# Designing a nanobody against UHRF1

How does a protein grip a surface of carboxylates, exposed backbone and a few hydrophobic side chains? Polar groups shed water at a cost, which a partner must repay with well-placed charges and hydrogen bonds. That is the problem at this site on the human E3 ubiquitin-protein ligase UHRF1.

Target sequence: GPLGSPEFSGPSCKHCKDDVNRLCRVCACHLCGGRQDPDKQLMCDECDMAFHIYCLDPPLSSVPSEDEWYCPECRND

Starting nanobody: QVQLVESGGALVQPGGSLRLSCAASGFTLYRVKVRWYRQAPGKEREWVAGMQIFNNQRSYEDSVKGRFTISRDDARNTVYLQMNSLKPEDTAVYYCNVRDGRNYWGQGTQVTVSS

In silico complex, binder last:
């Protein structure tokens, strides 16, 4: 089952209130807000936002297998 | 508050298997990465394997690929490291790590591979 914590009495995401019919750039893809294709989403090691590989510019053709990944905003030197 | 407890470390012969556990408390394992590191005496801590919890994506350091498998049990809020075909160079203290606003580390569990 889902990893809901019994210590919480409200929704897990304050922005979308866990409404799966709404786009959310906080708990789903940070670029498109879509919840689809979770196996194609990367989590940034700096800001903790998720990004579809195909929403990136340039898009990635596959999920990297490295320890750390940083989104374009957080790896901006 | 996040707390991590590793367990499962033991003395095992070369070629043997062990399963390590990292039990998490104080948060839901949802939008986090869980990582295993190891540290042999006199060496720096090195990354071994990692997993993005929300989508179950896994990654491994080259020397453990095909031998180690990271996995999770949602009901127990626990991540595992299955270690097969163990070699003496796998001897180390194994630590799990979670970032949830900051880095959290467990106390480690000793794995010793020796005849």
């Amino acid at each position: 089952g889902p990893l809901g914590s019994p210590e919480f009495s409200g929704p897990s995401c304050k922005h979308c209130k866990d409404d799966v019919n709404r786009l959310c750039r906080v708990c789903a893809c940070h670029l498109c807000g879509g919840r689809q294709d979770p196996d194609k989403q990367l989590m940034c090691d700096e800001c903790d936002m998720a990004f579809h590989i195909y929403c990136l510019d340039p898009p990635l053709s596959s999920v990297p297998s490295e320890d750390e990944w940083y989104c374009p905003e957080c790896r901006n030197d | 508050q996040v707390q991590l407890v590793e367990s499962g470390g033991a003395l095992v012969q070369p070629g043997g298997s062990l399963r390590l556990s990292c039990a998490a408390s104080g948060f839901t394992l949802y939008r986090v990465k869980v990582r295993w590191y190891r540290q042999a005496p006199g060496k720096e801590r090195e990354w071994v394997a990692g997993m993005q919890i929300f989508n179950n994506q896994r990654s491994y350091e080259d020397s453990v690929k095909g031998r180690f498998t990271i996995s999770r049990d949602d009901a127990r809020n626990t991540v595992y490291l299955q270690m097969n075909s163990l070699k003496p160079e796998d001897t180390a203290v194994y630590y799990c790590n979670v970032r949830d606003g900051r880095n959290y580390w467990g106390q480690g569990t000793q794995v010793t591979v020796s005849s």

All structures and outcomes here come from computation, not experiment. Numbering runs sequentially along each chain, without an antibody scheme. Edits are always in the binder, and each variant is built on and compared with the current lead, initially the starting nanobody.

## 1. R99→K

What does R99→K do to the interaction? Nothing notable; it is predicted to hold. In CDR3, R99 forms a salt bridge with target D48, and packs against target D45 and E46 while hydrogen-bonding to their backbone. Lysine keeps the charge, which may suffice, but its placement is uncertain. The current lead stays.

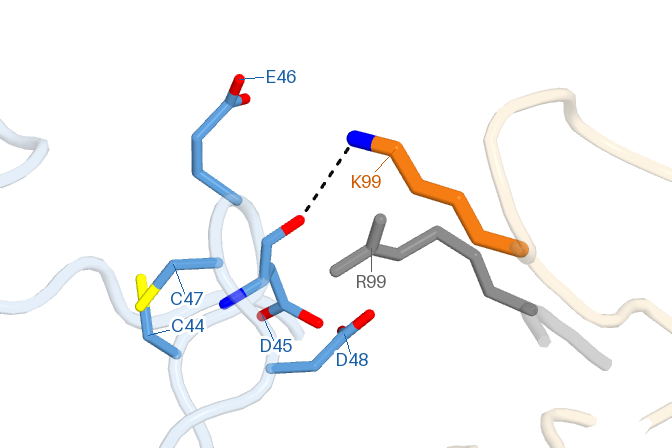
R99→K near target D45, E46 and D48, with the old side chain gray, the new one orange and target residues blue. Each close-up shows one of several predicted models, with close polar atoms joined by dashes; some don't hold up in repeat predictions, and the text doesn't count them.

## 2. K33→V and Q52→L

What would you anticipate from K33→V with Q52→L? A decline in predicted binding. K33 in CDR1 pairs with target D45, and both it and Q52 in CDR2 hydrogen-bond to the target backbone around M43. Hydrocarbon side chains can do neither job, a plausible cause, though the variant has no reliable pose.

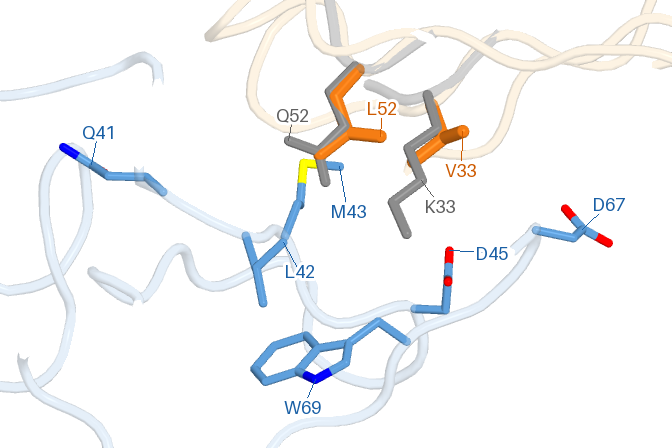
K33→V and Q52→L, laid onto the earlier pose, near target Q41, M43 and D45.

## 3. R31→A and K33→R

Is R31→A with K33→R better, worse or a tie? Worse, the prediction says. R31 in CDR1 hydrogen-bonds to the backbone of target V26, C27 and D48, which alanine's methyl cannot do. Arginine at 33 keeps the charge but changes the shape. With the pose unresolved, either edit could be responsible.

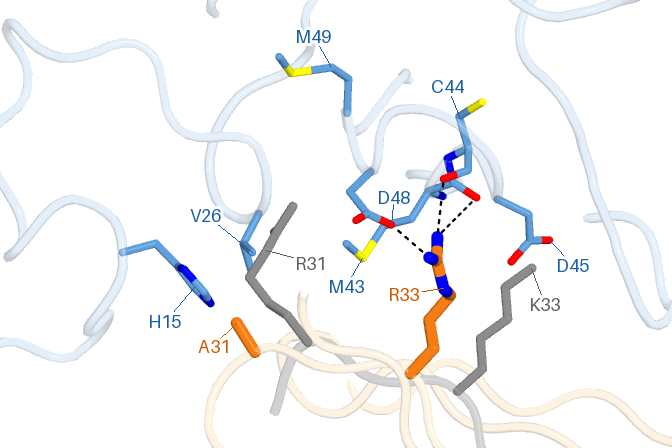
R31→A and K33→R near target V26, D45 and D48.

## 4. N55→Q and R99→Q

What is the effect of N55→Q with R99→Q? Negative, as modelled. N55 in CDR2 hydrogen-bonds to the backbone of target P38 and Q41. Glutamine may overreach there, and at 99 it cannot form a salt bridge. No dependable structure separates these possibilities.

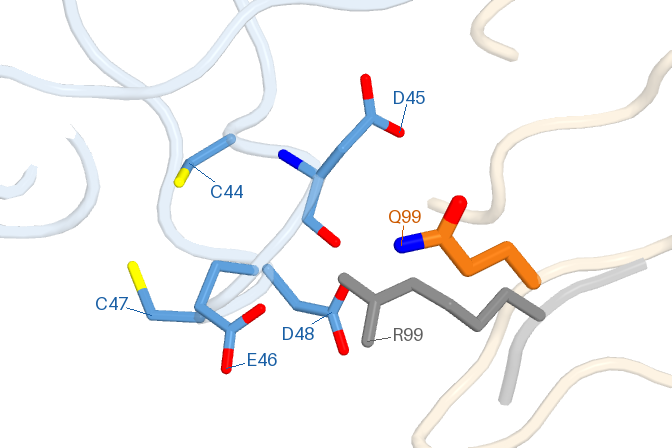
R99→Q, laid onto the earlier pose, near target D45, E46 and D48.

## 5. R31→L and R99→H

Is the binder improved by R31→L with R99→H? It appears not; predicted binding worsens. Leucine cannot replace R31's hydrogen bonds, and histidine is shorter than arginine and mostly neutral. The new contacts are unclear, and a paired result cannot judge either edit alone.

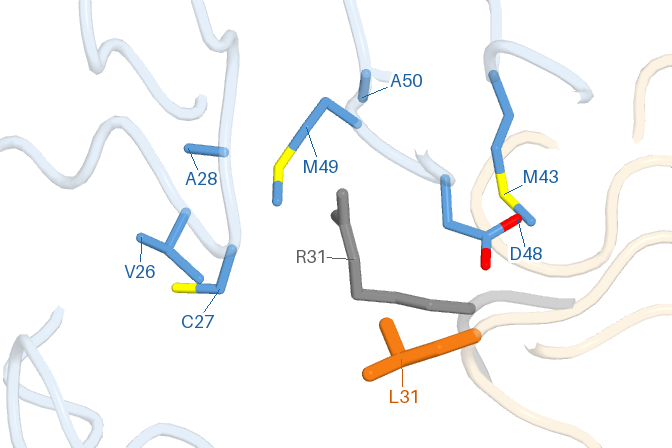
R31→L, laid onto the earlier pose, near target V26, C27 and D48.

## 6. L29→I and R31→I

Does L29→I with R31→I compromise binding? Yes, it is predicted to. L29 in CDR1 has no stable contact with the target, so suspicion falls on losing R31's hydrogen-bond donors. Without a trustworthy pose, however, an effect of I29 on the loop remains possible.

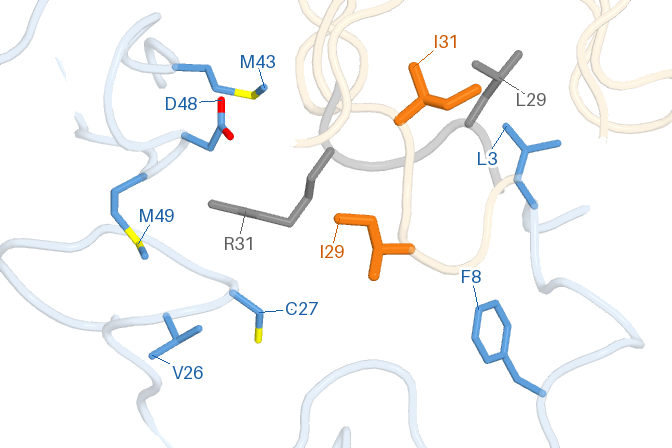
L29→I and R31→I, laid onto the earlier pose, near target F8, V26 and C27.

## 7. R31→T and Q52→M

What do R31→T and Q52→M do to the interaction? They loosen it in the prediction. Threonine is polar but probably too short to span R31's backbone partners. Methionine might pack on target L42 as Q52 does, but lacks the amide that bonds to target Q41 and M43. The variant's position is unsettled.

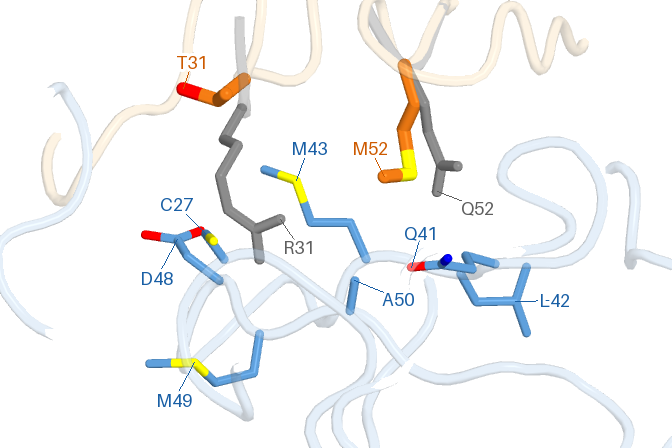
R31→T and Q52→M, laid onto the earlier pose, near target C27, Q41 and M43.

## 8. N55→D

What would you expect from N55→D alone? A decline in computed binding. Aspartate keeps asparagine's shape but trades a hydrogen-bond donor for a negative charge near target D39. Repulsion is a reasonable inference, although no firm pose confirms it.

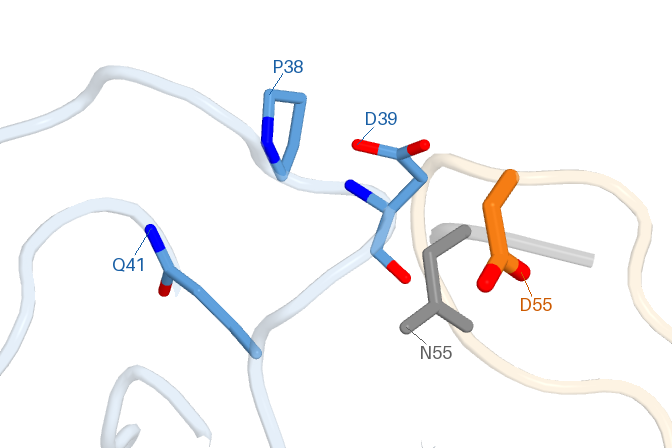
N55→D near target P38, D39 and Q41.

## 9. L29→Y and R35→Y

Better, worse or a tie for L29→Y with R35→Y? Predicted to be worse. R35 in CDR1 forms salt bridges with target D45 and D67, and tyrosine cannot offset those charges. The bulkier residue at 29 may also contribute, and the binder cannot be placed with confidence.

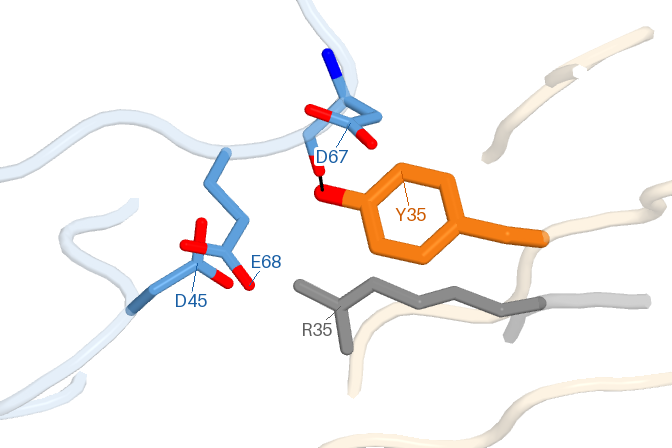
R35→Y near target D45, D67 and E68.

## 10. N55→T

What is the effect of N55→T? Neutral, by prediction. N55's backbone bonds to target P38 and Q41 give way to packing on target D39. Elsewhere, binder K33 gains a hydrogen bond to the target D67 backbone, while binder S59 leaves target S65. The exchanges seem to cancel, so N55 stays.

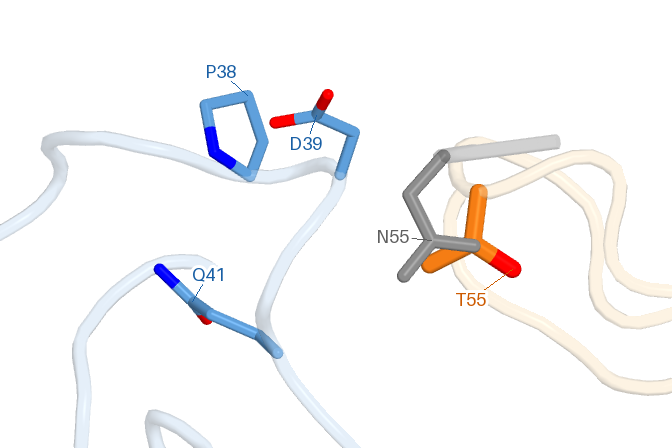
N55→T near target P38, D39 and Q41.

## 11. R35→Y and N55→D

Do R35→Y and N55→D improve the binder? It appears not; modelled binding weakens, and no clear pose emerges. The pair removes a positive charge and adds a negative one against an acidic surface. N55→D is unfavorable alone, so R35→Y's share is unknown.

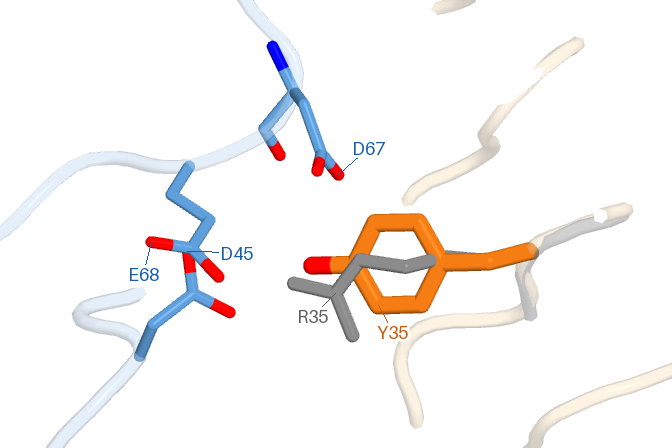
R35→Y, laid onto the earlier pose, near target D45 and D67.

## 12. R99→Y

Does R99→Y compromise binding? Yes, according to the prediction. Tyrosine puts a large neutral ring where arginine meets target D45, E46 and D48. Its size or missing charge may be at fault, but the modelled geometry is too doubtful to tell.

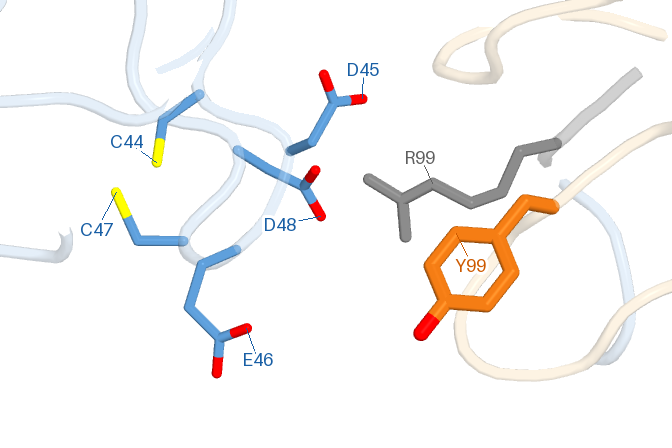
R99→Y near target D45, E46 and D48.

## 13. V32→N

What does V32→N do to the interaction? Very little; predicted binding holds. V32 in CDR1 only grazes target M43, so there is perhaps little to lose. The asparagine's contacts are undetermined, and the edit is not kept.

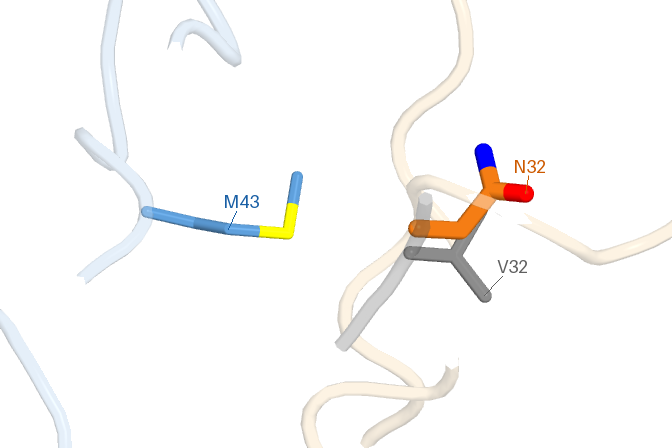
V32→N near target M43.

## 14. Q57→R and D100→R

What would you anticipate from Q57→R with D100→R? An improvement in predicted binding. In CDR2, Q57 bonds to the target D39 backbone and packs on target V63, whereas R57 bonds to the target P64 backbone. Position 100 in CDR3 makes no lasting contact either way.

The pose shifts: binder R35 gains packing on target D67, binder N55 loses its bond to target Q41, and binder S59 leaves target S65. Added positive charge plausibly suits this acidic site. Both edits enter the current lead.

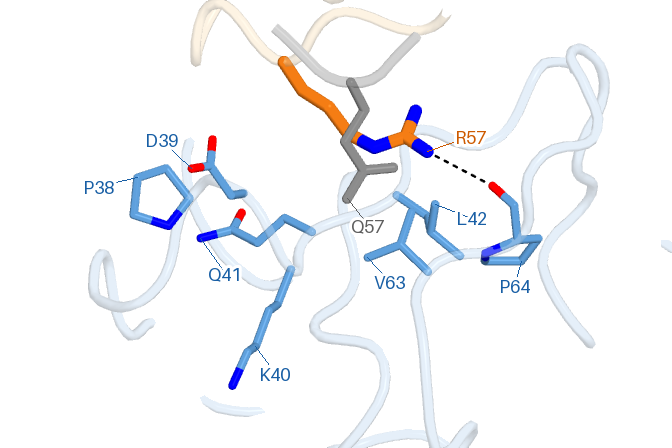
Q57→R near target D39, V63 and P64.

## 15. R57→Q

Is the reversal R57→Q better, worse or a tie? Worse, as computed, and without a settled pose. R100 is still present, so this comparison isolates position 57. Arginine matters here, perhaps for its charge or its reach to the target P64 backbone.

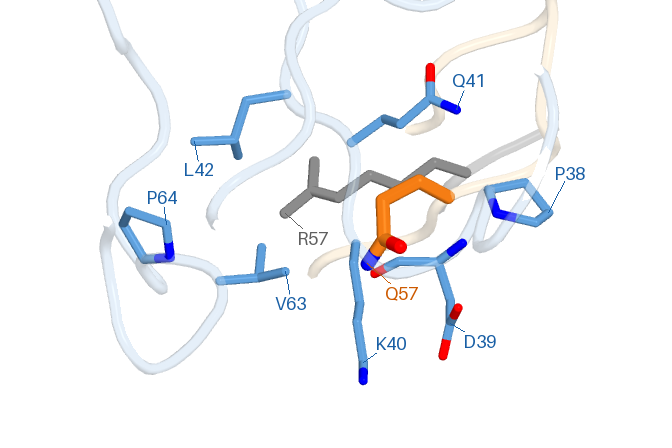
R57→Q near target D39, V63 and P64.

## 16. Q52→E and R57→Y

What is the effect of Q52→E with R57→Y? Strongly negative, in the prediction. Q52 hydrogen-bonds to the backbone of target Q41 and M43, and glutamate has no donor to offer. Tyrosine meanwhile removes the charge at 57. Both may hurt, but no credible pose helps divide the loss.

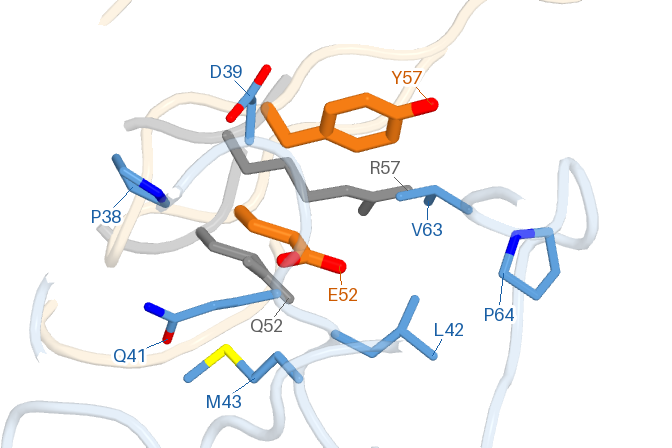
Q52→E and R57→Y near target Q41, M43 and P64.

## 17. R57→S

Is the binder improved by R57→S? It appears not; expected binding worsens. Serine is neutral and probably too short to reach target P64. Its placement is unreliable, but the result agrees with glutamine's in favoring a long, positive side chain.

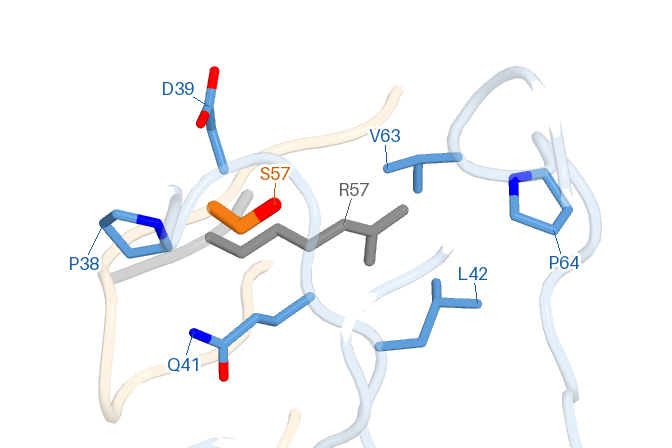
R57→S near target V63 and P64.

## 18. S59→L and R99→H

Does S59→L with R99→H compromise binding? It doesn't; it is predicted to strengthen it greatly. In the current lead, S59 in CDR2 has no regular contact, while L59 packs on target S65 and D67, apparently filling a gap. R99, by now bonded to the target D45 backbone and salt-bridged to target E46, gives way to a histidine that packs on E46 and hydrogen-bonds to target D48. Binder R31 loses its bond to the D48 backbone.

Both edits are carried forward, and neither earns sole credit. R99→H also appears in the weaker variant 5, but with a different partner edit and background.

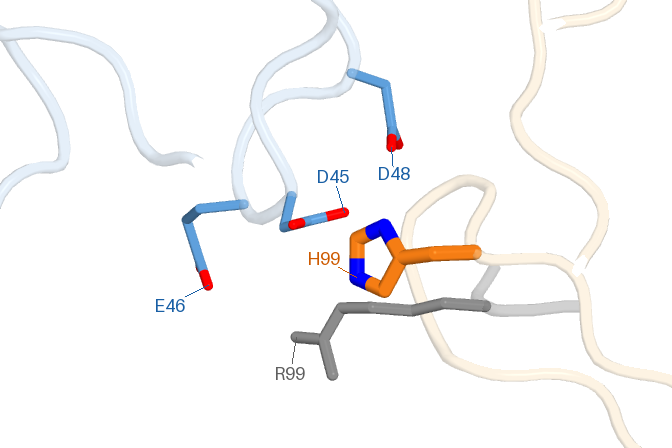
R99→H near target D45, E46 and D48.

## 19. N56→S

What does N56→S do to the interaction? It is predicted to tighten it. N56 in CDR2 hydrogen-bonds to target D39 through its own backbone. Serine keeps that bond and adds one from its hydroxyl, a likely source of the gain. Binder T28 also picks up packing on target F8. The edit is kept.

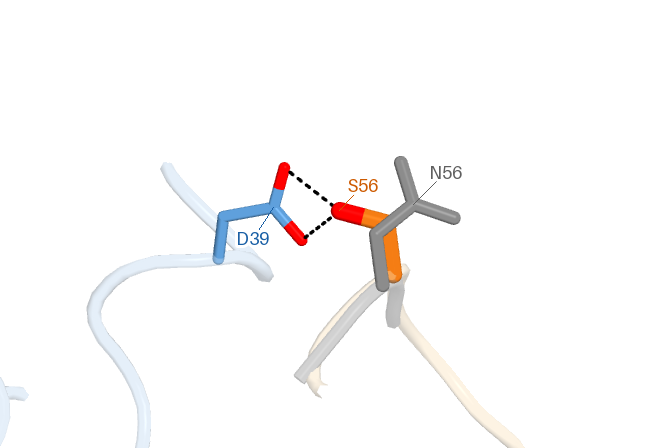
N56→S near target D39.

## What this target wants

Variant 19 is the best overall, carrying N56→S, Q57→R, S59→L, R99→H and D100→R. Its predicted binding is far better than the starting design's, though its modelled interface is only moderately confident.

Final sequence: QVQLVESGGALVQPGGSLRLSCAASGFTLYRVKVRWYRQAPGKEREWVAGMQIFNSRRLYEDSVKGRFTISRDDARNTVYLQMNSLKPEDTAVYYCNVHRGRNYWGQGTQVTVSS

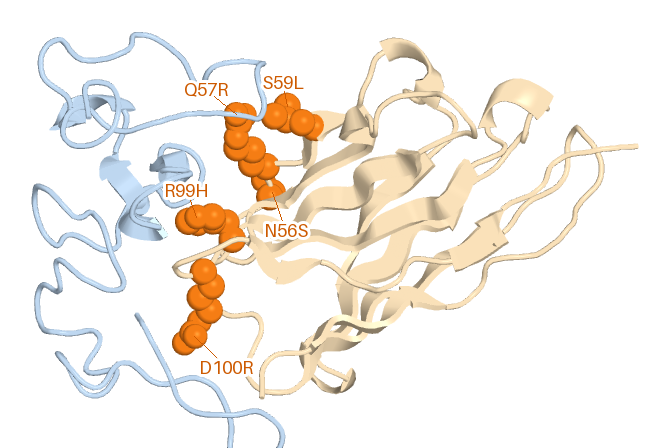
The final complex, with the target pale blue, the binder pale orange and side chains that differ from the start as orange spheres.

The predictions favor positive, hydrogen-bonding side chains in CDR1: R31 at the target C27 backbone, and K33 and R35 at target D45 and D67. Every variant altering them fares worse, though each carries a second edit.

In CDR2 they favor Q52's amide against the target Q41 and M43 backbone, a small neutral polar residue at 55, serine at 56 for target D39, and arginine at 57 for the target backbone around P64. Binder F54 packs on target M43 and A50, and binder W47 on target D67, though neither is varied.

Leucine at 59 with histidine at 99 is favored as a pair, so a salt bridge from 99 seems dispensable in that setting. R100 comes along without a direct contact, its own value unproven.

The predictions discourage new acidic residues at 55 and probably 52, tyrosine at 99, shorter neutral residues at 57, and hydrophobic replacements for the side chains that hydrogen-bond to the target's backbone.